# Fitting a nanobody to a HicB family protein, swap by swap

A phenylalanine juts from a strand of the target, offering an aromatic surface flanked by small side chains and charged loops. What should a nanobody set against it? The target is a putative RNase H-like HicB family nuclease from Sphaerotilaceae. Every structure and verdict here comes from computed predictions of the interface, not from measurement.

Target sequence: MSFFIYPVVVDLPTDRTGWAVVVPDLPGCFAGGNSLAEAMAAARGAVIRWVVTARAEGLAVPPPSSIEALQAMPDYRGWVVRTIQVELPD

Starting nanobody: QVQLVESGGGLVQPGGSLRLSCAASGFTFERAFMNWYRQVPGQGLEWVTSIIKGRSVRYADSVKGRFTVSRDNPKSTVSLQMNSLKPEDTGVYYCMAVEYLGGFEEHWGQGTQVTVSS

The predicted pose of the binder on its target:
């Protein structure tokens, strides 16, 4: 088992939407929910599935970016930065 | 029943433009992450871009600056404006939806062919 810490960006709910969580280092990896806790839990599941699928296909798993690097990216201006810790089988 | 229907593909010369559209039904569109993928001949499925709540999340490096994703929640559509097309962009383009709730079940469209050739 290995522990990975990935930075994530979180978009707050609106009157029509819920919470959204994106994992910038893992293309197409995102999750959501009706609460922050639900969205973060779903994001951990999304990372695990993404990594398992990538490994099964023989693809490299991108390393986590630093929080500072993410905060400098214009694409995520106005997103809230958090981290998630995931435990992955070796 | 979830349905995603792509349209707007076709034959275009290098440097040209196309606008793809994806019409969605059978789920709560506003609560879905909307995506474009493409299958390039001889390669696997490639993520192109994602849009969440009307905000583009990221573009694949190969299309950044040339492609623009947008969504229209009242009309339940997502669009991909493709400019400065190259032969390398040739492929079948798929719309894909993931709802906020559930176990990451992916809903895929049937695809639309984009061919960039002289």
């Amino acid at each position: 088992m290995s522990f990975f810490i990935y930075p994530v960006v979180v978009d707050l709910p609106t009157d029509r939407t819920g919470w959204a969580v994106v994992v910038p280092d893992l293309p197409g990896c995102f999750a959501g929910g009706n609460s922050l806790a639900e969205a973060m839990a779903a994001a951990r599941g999304a990372v695990i599935r993404w990594v398992v699928t990538a490994r099964a296909e023989g693809l490299a798993v991108p390393p986590p970016s630093s929080i500072e690097a993410l905060q400098a990216m214009p694409d995520y201006r106005g997103w809230v930065v958090r981290t998630i810790q995931v435990e992955l089988p070796d | 029943q979830v349905q995603l229907v792509e349209s707007g593909g076709g034959l275009v010369q290098p440097g040209g433009s196309l606008r793809l559209s994806c019409a969605a039904s059978g789920f709560t569109f506003e609560r879905a992450f909307m995506n474009w993928y493409r299958q390039v001949p001889g390669q696997g499925l490639e993520w192109v871009t994602s849009i969440i709540k009307g905000r583009s999340v990221r573009y694949a490096d190969s299309v950044k600056g040339r492609f623009t994703v947008s969504r229209d929640n009242p009309k339940s559509t997502v669009s991909l404006q493709m400019n400065s097309l190259k032969p390398e962009d040739t492929g079948v383009y798929y719309c894909m939806a993931v709802e906020y709730l559930g176990g990451f079940e992916e809903h895929w469209g049937q695809g639309t062919q984009v061919t960039v050739s002289s």

Numbering runs sequentially along each chain, without an antibody scheme, and residues belong to the binder unless assigned to the target. Initially F33, N35, I52 and V98 surround that phenylalanine, target F30, while R55 pairs with target D11. Each design is built on and compared with the best so far, called the reference.

## R to D at position 31, E to S at position 105

What comes of reversing a CDR1 charge and removing one from CDR3? The design underperforms in silico and is dropped. Neither original residue has a steady target contact, and the variant has no reliable pose, so contacts cannot explain the loss.

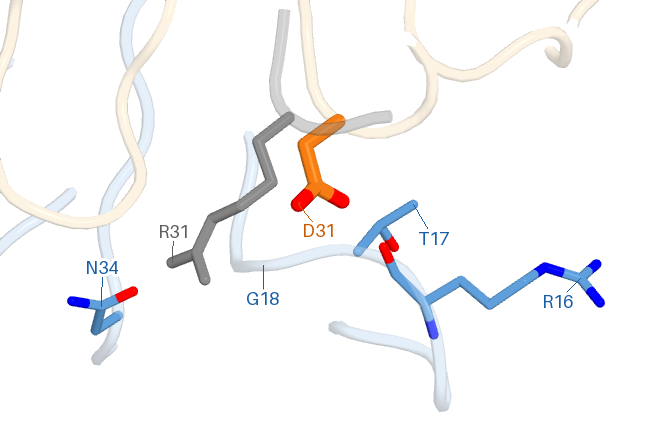
R to D at position 31, old side chain gray and new orange, with target R16, T17 and G18 in blue. These views use one predicted model apiece and draw its polar contacts as dashes; some don't hold up in repeat predictions, and the text doesn't count them.

## R to S at position 31, I to V at position 52, F to D at position 104

Can each CDR take a smaller side chain? The combination is predicted to be strongly deleterious. In the reference, I52 rests on target F30, and F104 on target A31 and A42. The variant cannot be placed confidently, but lost nonpolar surface is a plausible cause.

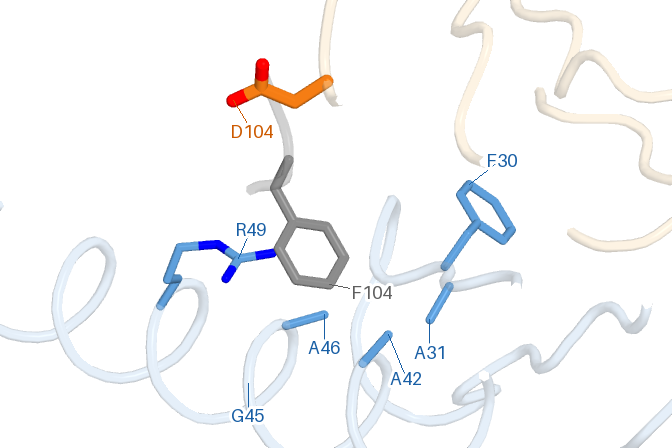
F to D at position 104, with target F30, A31 and A42.

## R to K at position 55, V to D at position 57

How does CDR2 fare with a lysine and an aspartate? These swaps are expected to hurt. R55 forms a salt bridge with target D11 and reaches target W79 and the R77 backbone, while V57 covers target V22. No dependable pose emerges; lysine may not reproduce arginine's contacts, and aspartate probably suits a nonpolar neighbour poorly.

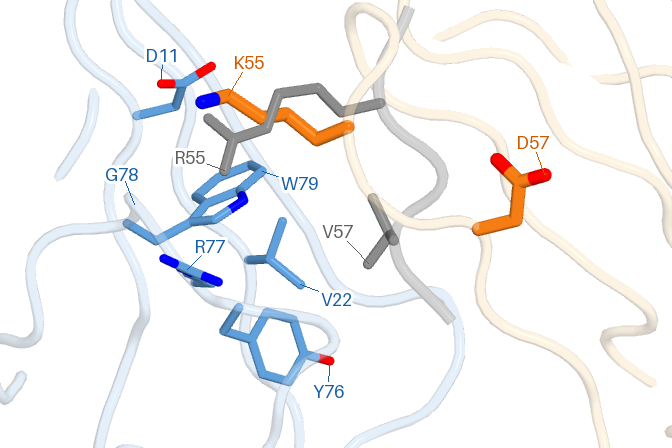
R to K at position 55 and V to D at position 57, with target D11, V22 and W79.

## R to D at position 31, F to Y at position 33, Y to F at position 100

Suppose CDR1 gains an acid and a hydroxyl while CDR3 loses a hydroxyl? This design outperforms in silico and becomes the reference. Unlike R31, D31 engages the target, forming a salt bridge with its R16. Y33 keeps target F30, trades target A20 and A31 for V22, and hydrogen bonds to target D11, which phenylalanine's side chain cannot do. F100 retains target G32, adds target A20 and bonds backbone to backbone with target G18.

The pose shifts, with K53 now pairing with target D11. No single swap can claim the gain.

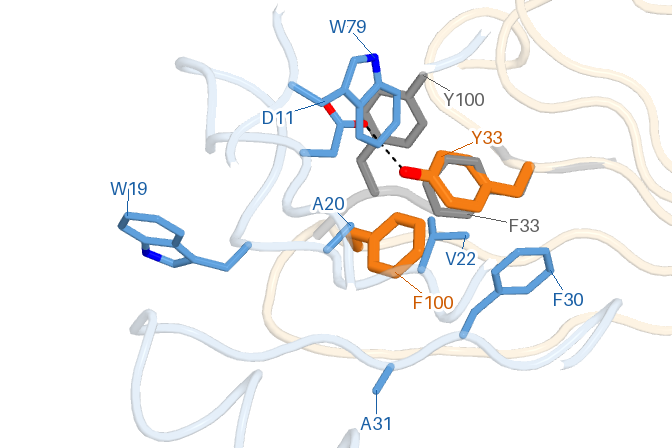
Y to F at position 100 and F to Y at position 33, binders superimposed, with target D11, A20 and F30.

## D to Y at position 31, R to Y at position 58, G to L at position 102, F to I at position 104

What about two tyrosines, plus two aliphatic residues in CDR3? The design underperforms badly in silico and has no trustworthy pose. The swaps put at risk D31's pairing with target R16, R58's bond to the target P24 backbone, and F104's cover of target F30, A31 and G32. G102 only grazes target N34.

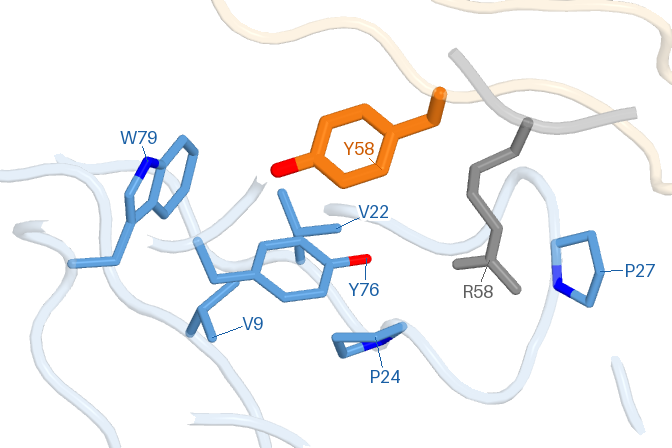
R to Y at position 58, with target P24, P27 and Y76.

## S to K at position 50, I to L at position 52, R to Y at position 55, F to W at position 104

How does a remodelled CDR2 combine with a larger CDR3 ring? It is expected to hurt greatly, and its placement is uncertain. R55 has no steady contact in this reference, but I52 and F104 lie against target F30 and S50 brushes it. Added charge and bulk may crowd that ring.

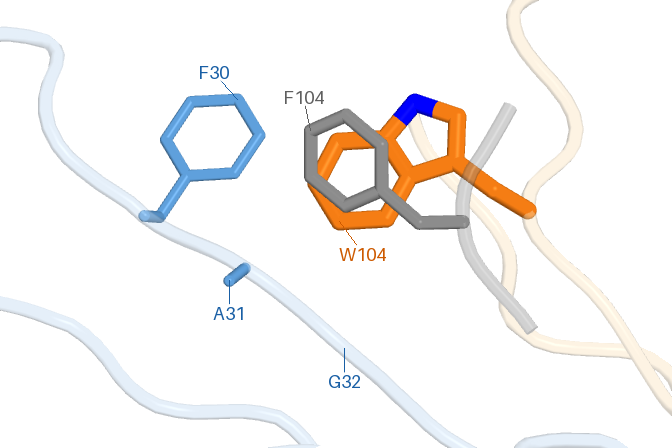
F to W at position 104, with target F30, A31 and G32.

## Y to D at position 33, I to L at position 52

Can an acid replace the CDR1 ring while CDR2 takes leucine? The prediction is strongly deleterious, with no reliable geometry. Both original residues touch target F30. Aspartate removes the ring and would put negative charge near target D11, suggesting repulsion where Y33 offers a hydrogen bond.

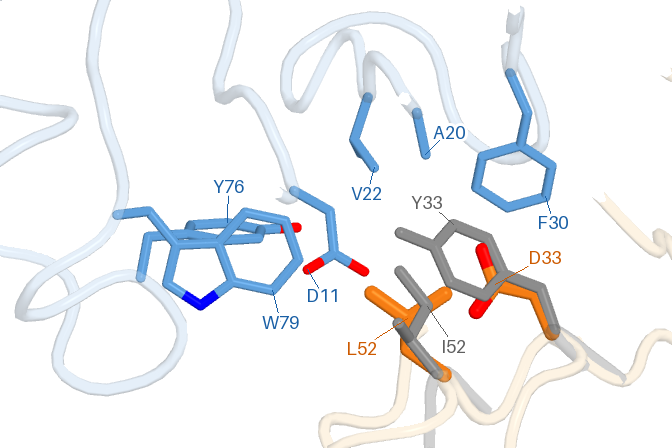
Y to D at position 33 and I to L at position 52, binders superimposed, with target D11, V22 and F30.

## Y to H at position 33, K to R at position 53, L to S at position 101

Do histidine and arginine serve as close substitutes, alongside a CDR3 serine? Together the swaps underperform by a wide margin in silico, leaving new contacts unresolved. Y33 and K53 both engage target D11, while L101 skims the target loop from R16 to G18. Histidine may be too short to reach D11 as tyrosine does.

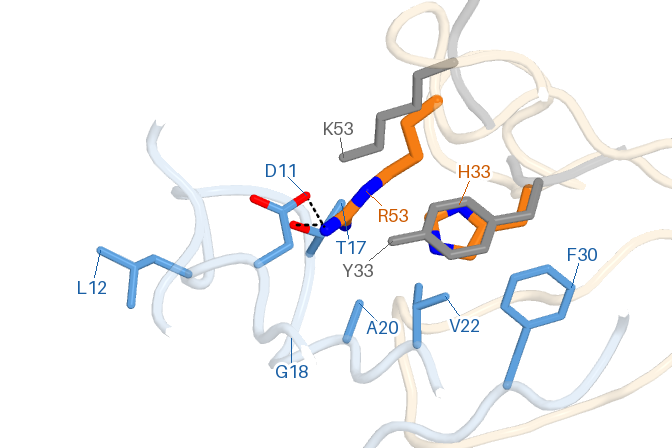
K to R at position 53 and Y to H at position 33, with target D11, T17 and F30.

## D to R at position 31, Y to H at position 33, K to R at position 53, R to G at position 55

What if that histidine and arginine come with a CDR1 charge reversal and a CDR2 glycine? This is expected to hurt severely. No pose is convincing, but R31 could repel target R16, D31's partner, while both contacts to target D11 are altered. Removing R55 costs no steady contact.

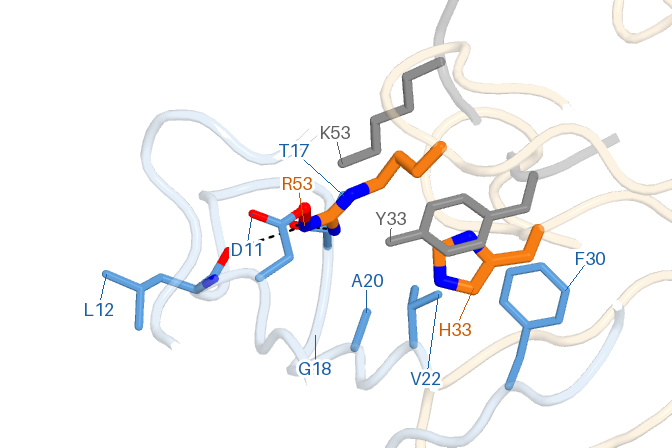
Y to H at position 33 and K to R at position 53, with target D11, V22 and F30.

## Y to K at position 33, F to T at position 100, L to W at position 101, G to T at position 102

Can two rings go if CDR3 gains a tryptophan? The set is predicted to be highly deleterious and yields no firm pose. Y33 and F100 between them cover target A20, V22, F30 and G32. Extra bulk at 101 and 102, which touch the target only lightly, seems not to compensate.

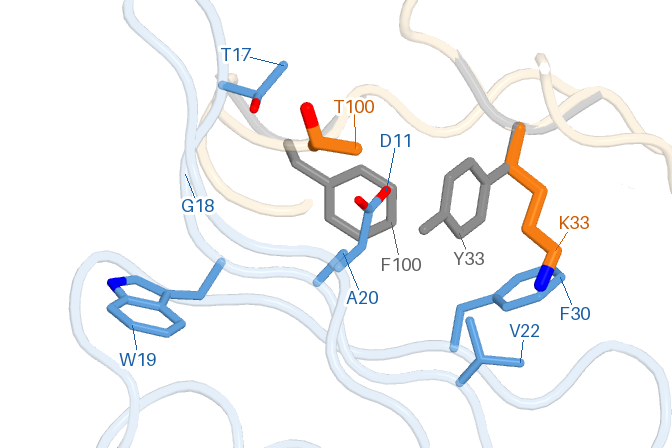
F to T at position 100 and Y to K at position 33, binders superimposed, with target D11, A20 and F30.

## D to S at position 31, Y to F at position 33, I to T at position 52, G to F at position 102

How do two small alcohols and two phenylalanines fare? They underperform heavily in silico, without a dependable pose. S31 lacks the charge that pairs with target R16, F33 lacks the hydroxyl for target D11, and T52 offers target F30 less nonpolar surface. Any of these, or bulk at 102, could be responsible.

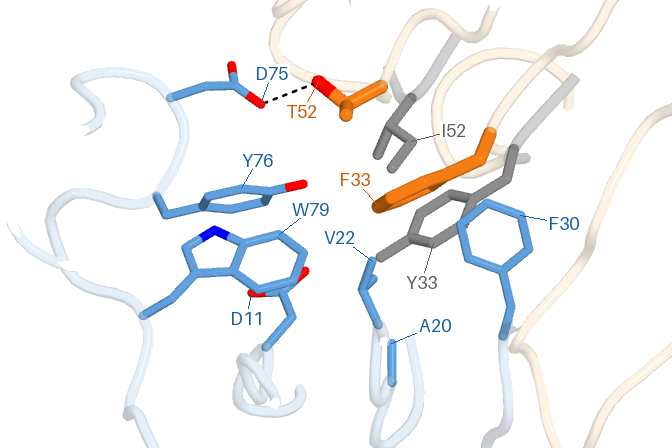
Y to F at position 33 and I to T at position 52, with target D11, F30 and W79.

## S to Y at position 56, G to T at position 102

What happens when small residues in CDR2 and CDR3 grow? The pair is expected to hurt considerably. S56 sits against target D75, and G102 just reaches target N34. Crowding is possible, but with no reliable pose the cause stays open.

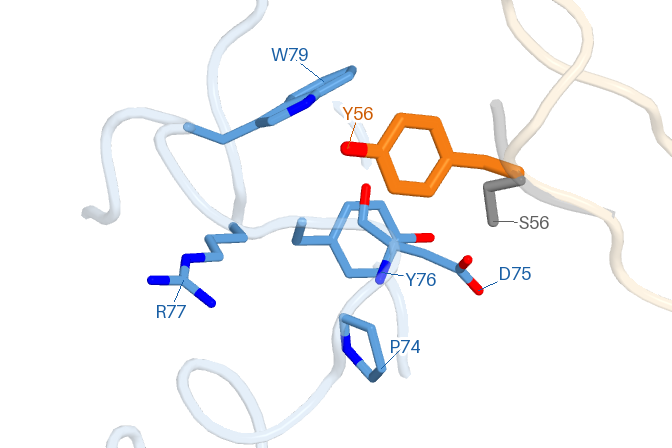
S to Y at position 56, binders superimposed, with target D75, Y76 and W79.

## Y to L at position 33, N to I at position 35

Would a more aliphatic CDR1 suit this site? It is predicted to be markedly deleterious, and its contacts are uncertain. Y33 lies on target F30, which N35 only brushes. Leucine cannot bond to target D11 through its side chain, so hydrophobicity alone appears insufficient.

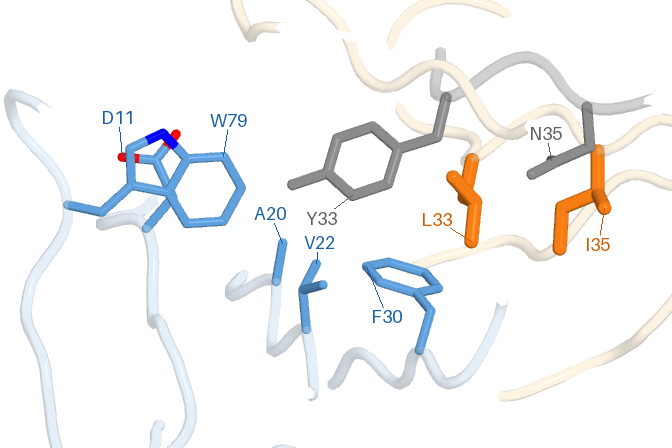
Y to L at position 33 and N to I at position 35, with target D11, V22 and F30.

## T to I at position 28, F to Y at position 104

What follows if CDR1 loses a hydroxyl and CDR3 gains one? The swaps are predicted to be beneficial, and both enter the reference. I28 settles against target R16, which T28 scarcely reaches, plausibly using arginine's nonpolar stem. Y104 keeps phenylalanine's contacts with target F30, A31 and G32. Elsewhere, I52 gains target W79 and L101 gains target R16.

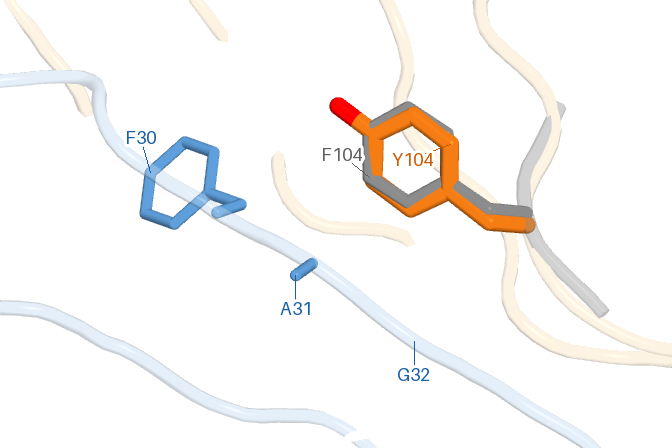
F to Y at position 104, with target F30, A31 and G32.

## K to R at position 53, S to I at position 56

How does CDR2 respond to arginine and isoleucine? The design outperforms in silico and takes over as the reference. R53 preserves the salt bridge with target D11. Where serine only grazes, I56 nestles against target D75, Y76 and W79, and its branched hydrocarbon probably suits those rings. Arginine at 53, present in two earlier losing designs, is evidently acceptable here.

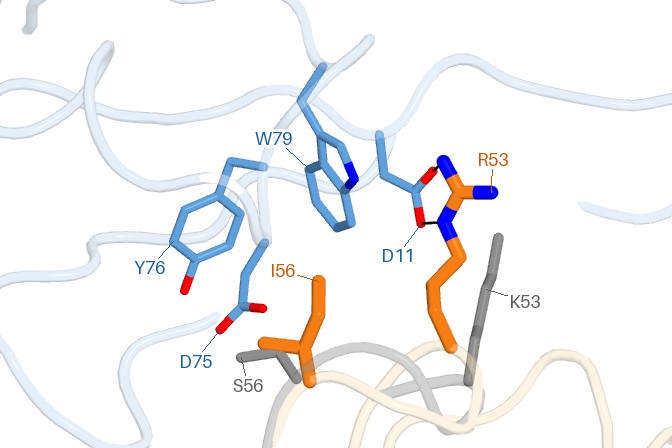
S to I at position 56 and K to R at position 53, with target D11, D75, Y76 and W79.

## I to V at position 28, G to A at position 103

Does one carbon fewer in CDR1 and one more in CDR3 matter? The change is expected to hurt and is not kept. V28 hardly reaches target R16, and A103 loses glycine's backbone hydrogen bond to target N34. New contacts, from F100 to target F30 and A31 and from G102 to target G33, apparently fall short of compensating.

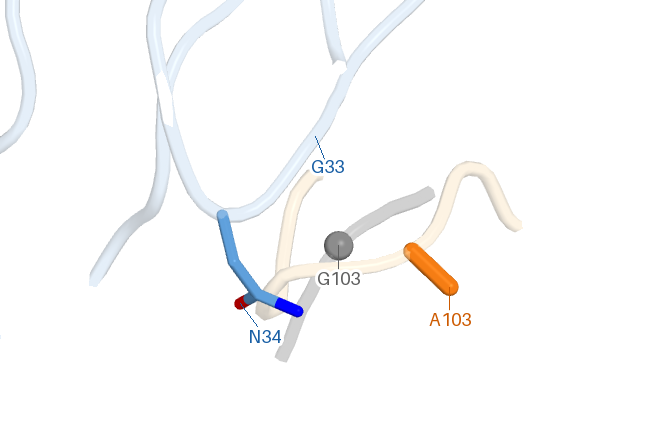
G to A at position 103, with target G33 and N34.

## M to L at position 34, R to K at position 58, V to A at position 98, G to T at position 102

What do four modest swaps across the CDRs add up to? They are expected to help, and all join the reference. K58 exchanges arginine's bond to the target P24 backbone for a salt bridge with target D75 and contact with target Y76. That is a plausible source of the gain, though it is not isolated: position 34 stays out of contact, 98 still just brushes target F30, and T102 has no steady partner. Meanwhile E30 meets target R16, and D31 gives up its salt bridge for the target G18 backbone, to which F100 no longer hydrogen bonds.

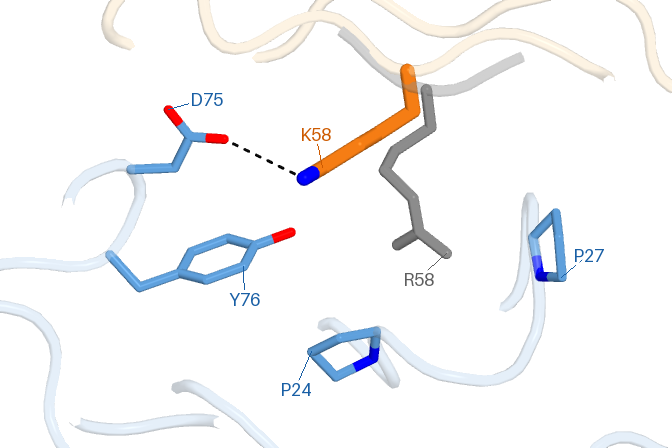
R to K at position 58, with target P24, D75 and Y76.

## G to R at position 103, Y to R at position 104

How do adjacent arginines fare in CDR3? They underperform sharply in silico, so the reference stands. Neither finds a steady partner, and Y104's cover of target F30 and A31 disappears, as does I52's contact with target W79. Trading a fitted ring for unpaired charge is the likely cost.

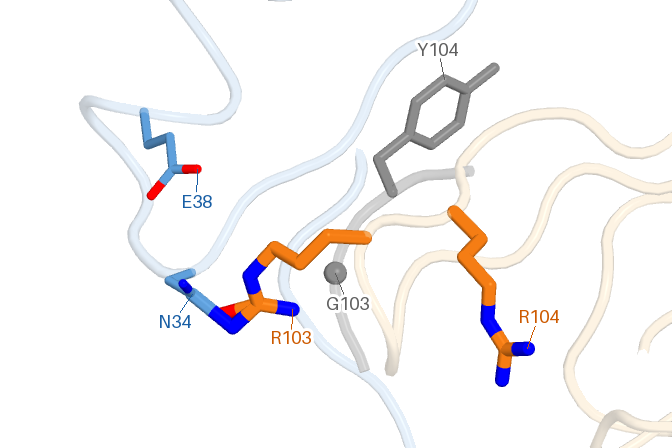
Y to R at position 104 and G to R at position 103, binders superimposed, with target N34 and E38.

## What does this target want?

The best design carries I28, D31, Y33, L34, R53, I56, K58, A98, F100, T102 and Y104. It far outperforms the start in silico, with a confidently predicted interface.

Its sequence: QVQLVESGGGLVQPGGSLRLSCAASGFIFEDAYLNWYRQVPGQGLEWVTSIIRGRIVKYADSVKGRFTVSRDNPKSTVSLQMNSLKPEDTGVYYCMAAEFLTGYEEHWGQGTQVTVSS

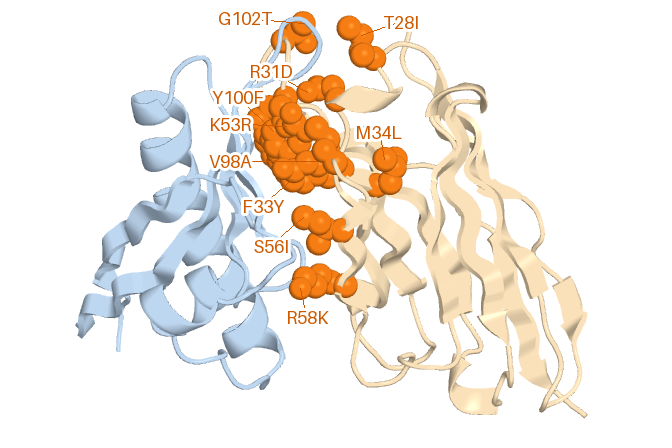
The whole complex, target pale blue and binder pale orange, with side chains that differ from the start as orange spheres.

The predictions favor aromatic rings at 33, 100 and 104 over target F30 and its small neighbours. Tyrosine at 33 combines packing with a hydrogen bond to target D11, and every design replacing it fares far worse, though always alongside other swaps. At 104, phenylalanine or tyrosine fits, while aspartate, isoleucine, tryptophan and arginine appear only in losing designs.

Around this core, they favor positive side chains at 53 for target D11 and at 58 for target D75, with acids at 30 and 31 beside the target R16 loop. Isoleucines at 52 and 56 suit the patch around target W79, L101 lies along target R16 and T17, and framework W47 covers target P27.

Since every design changes several residues, these preferences remain inferences. The predictions argue against stripping away the rings, putting charge against target F30 or V22, and enlarging G103.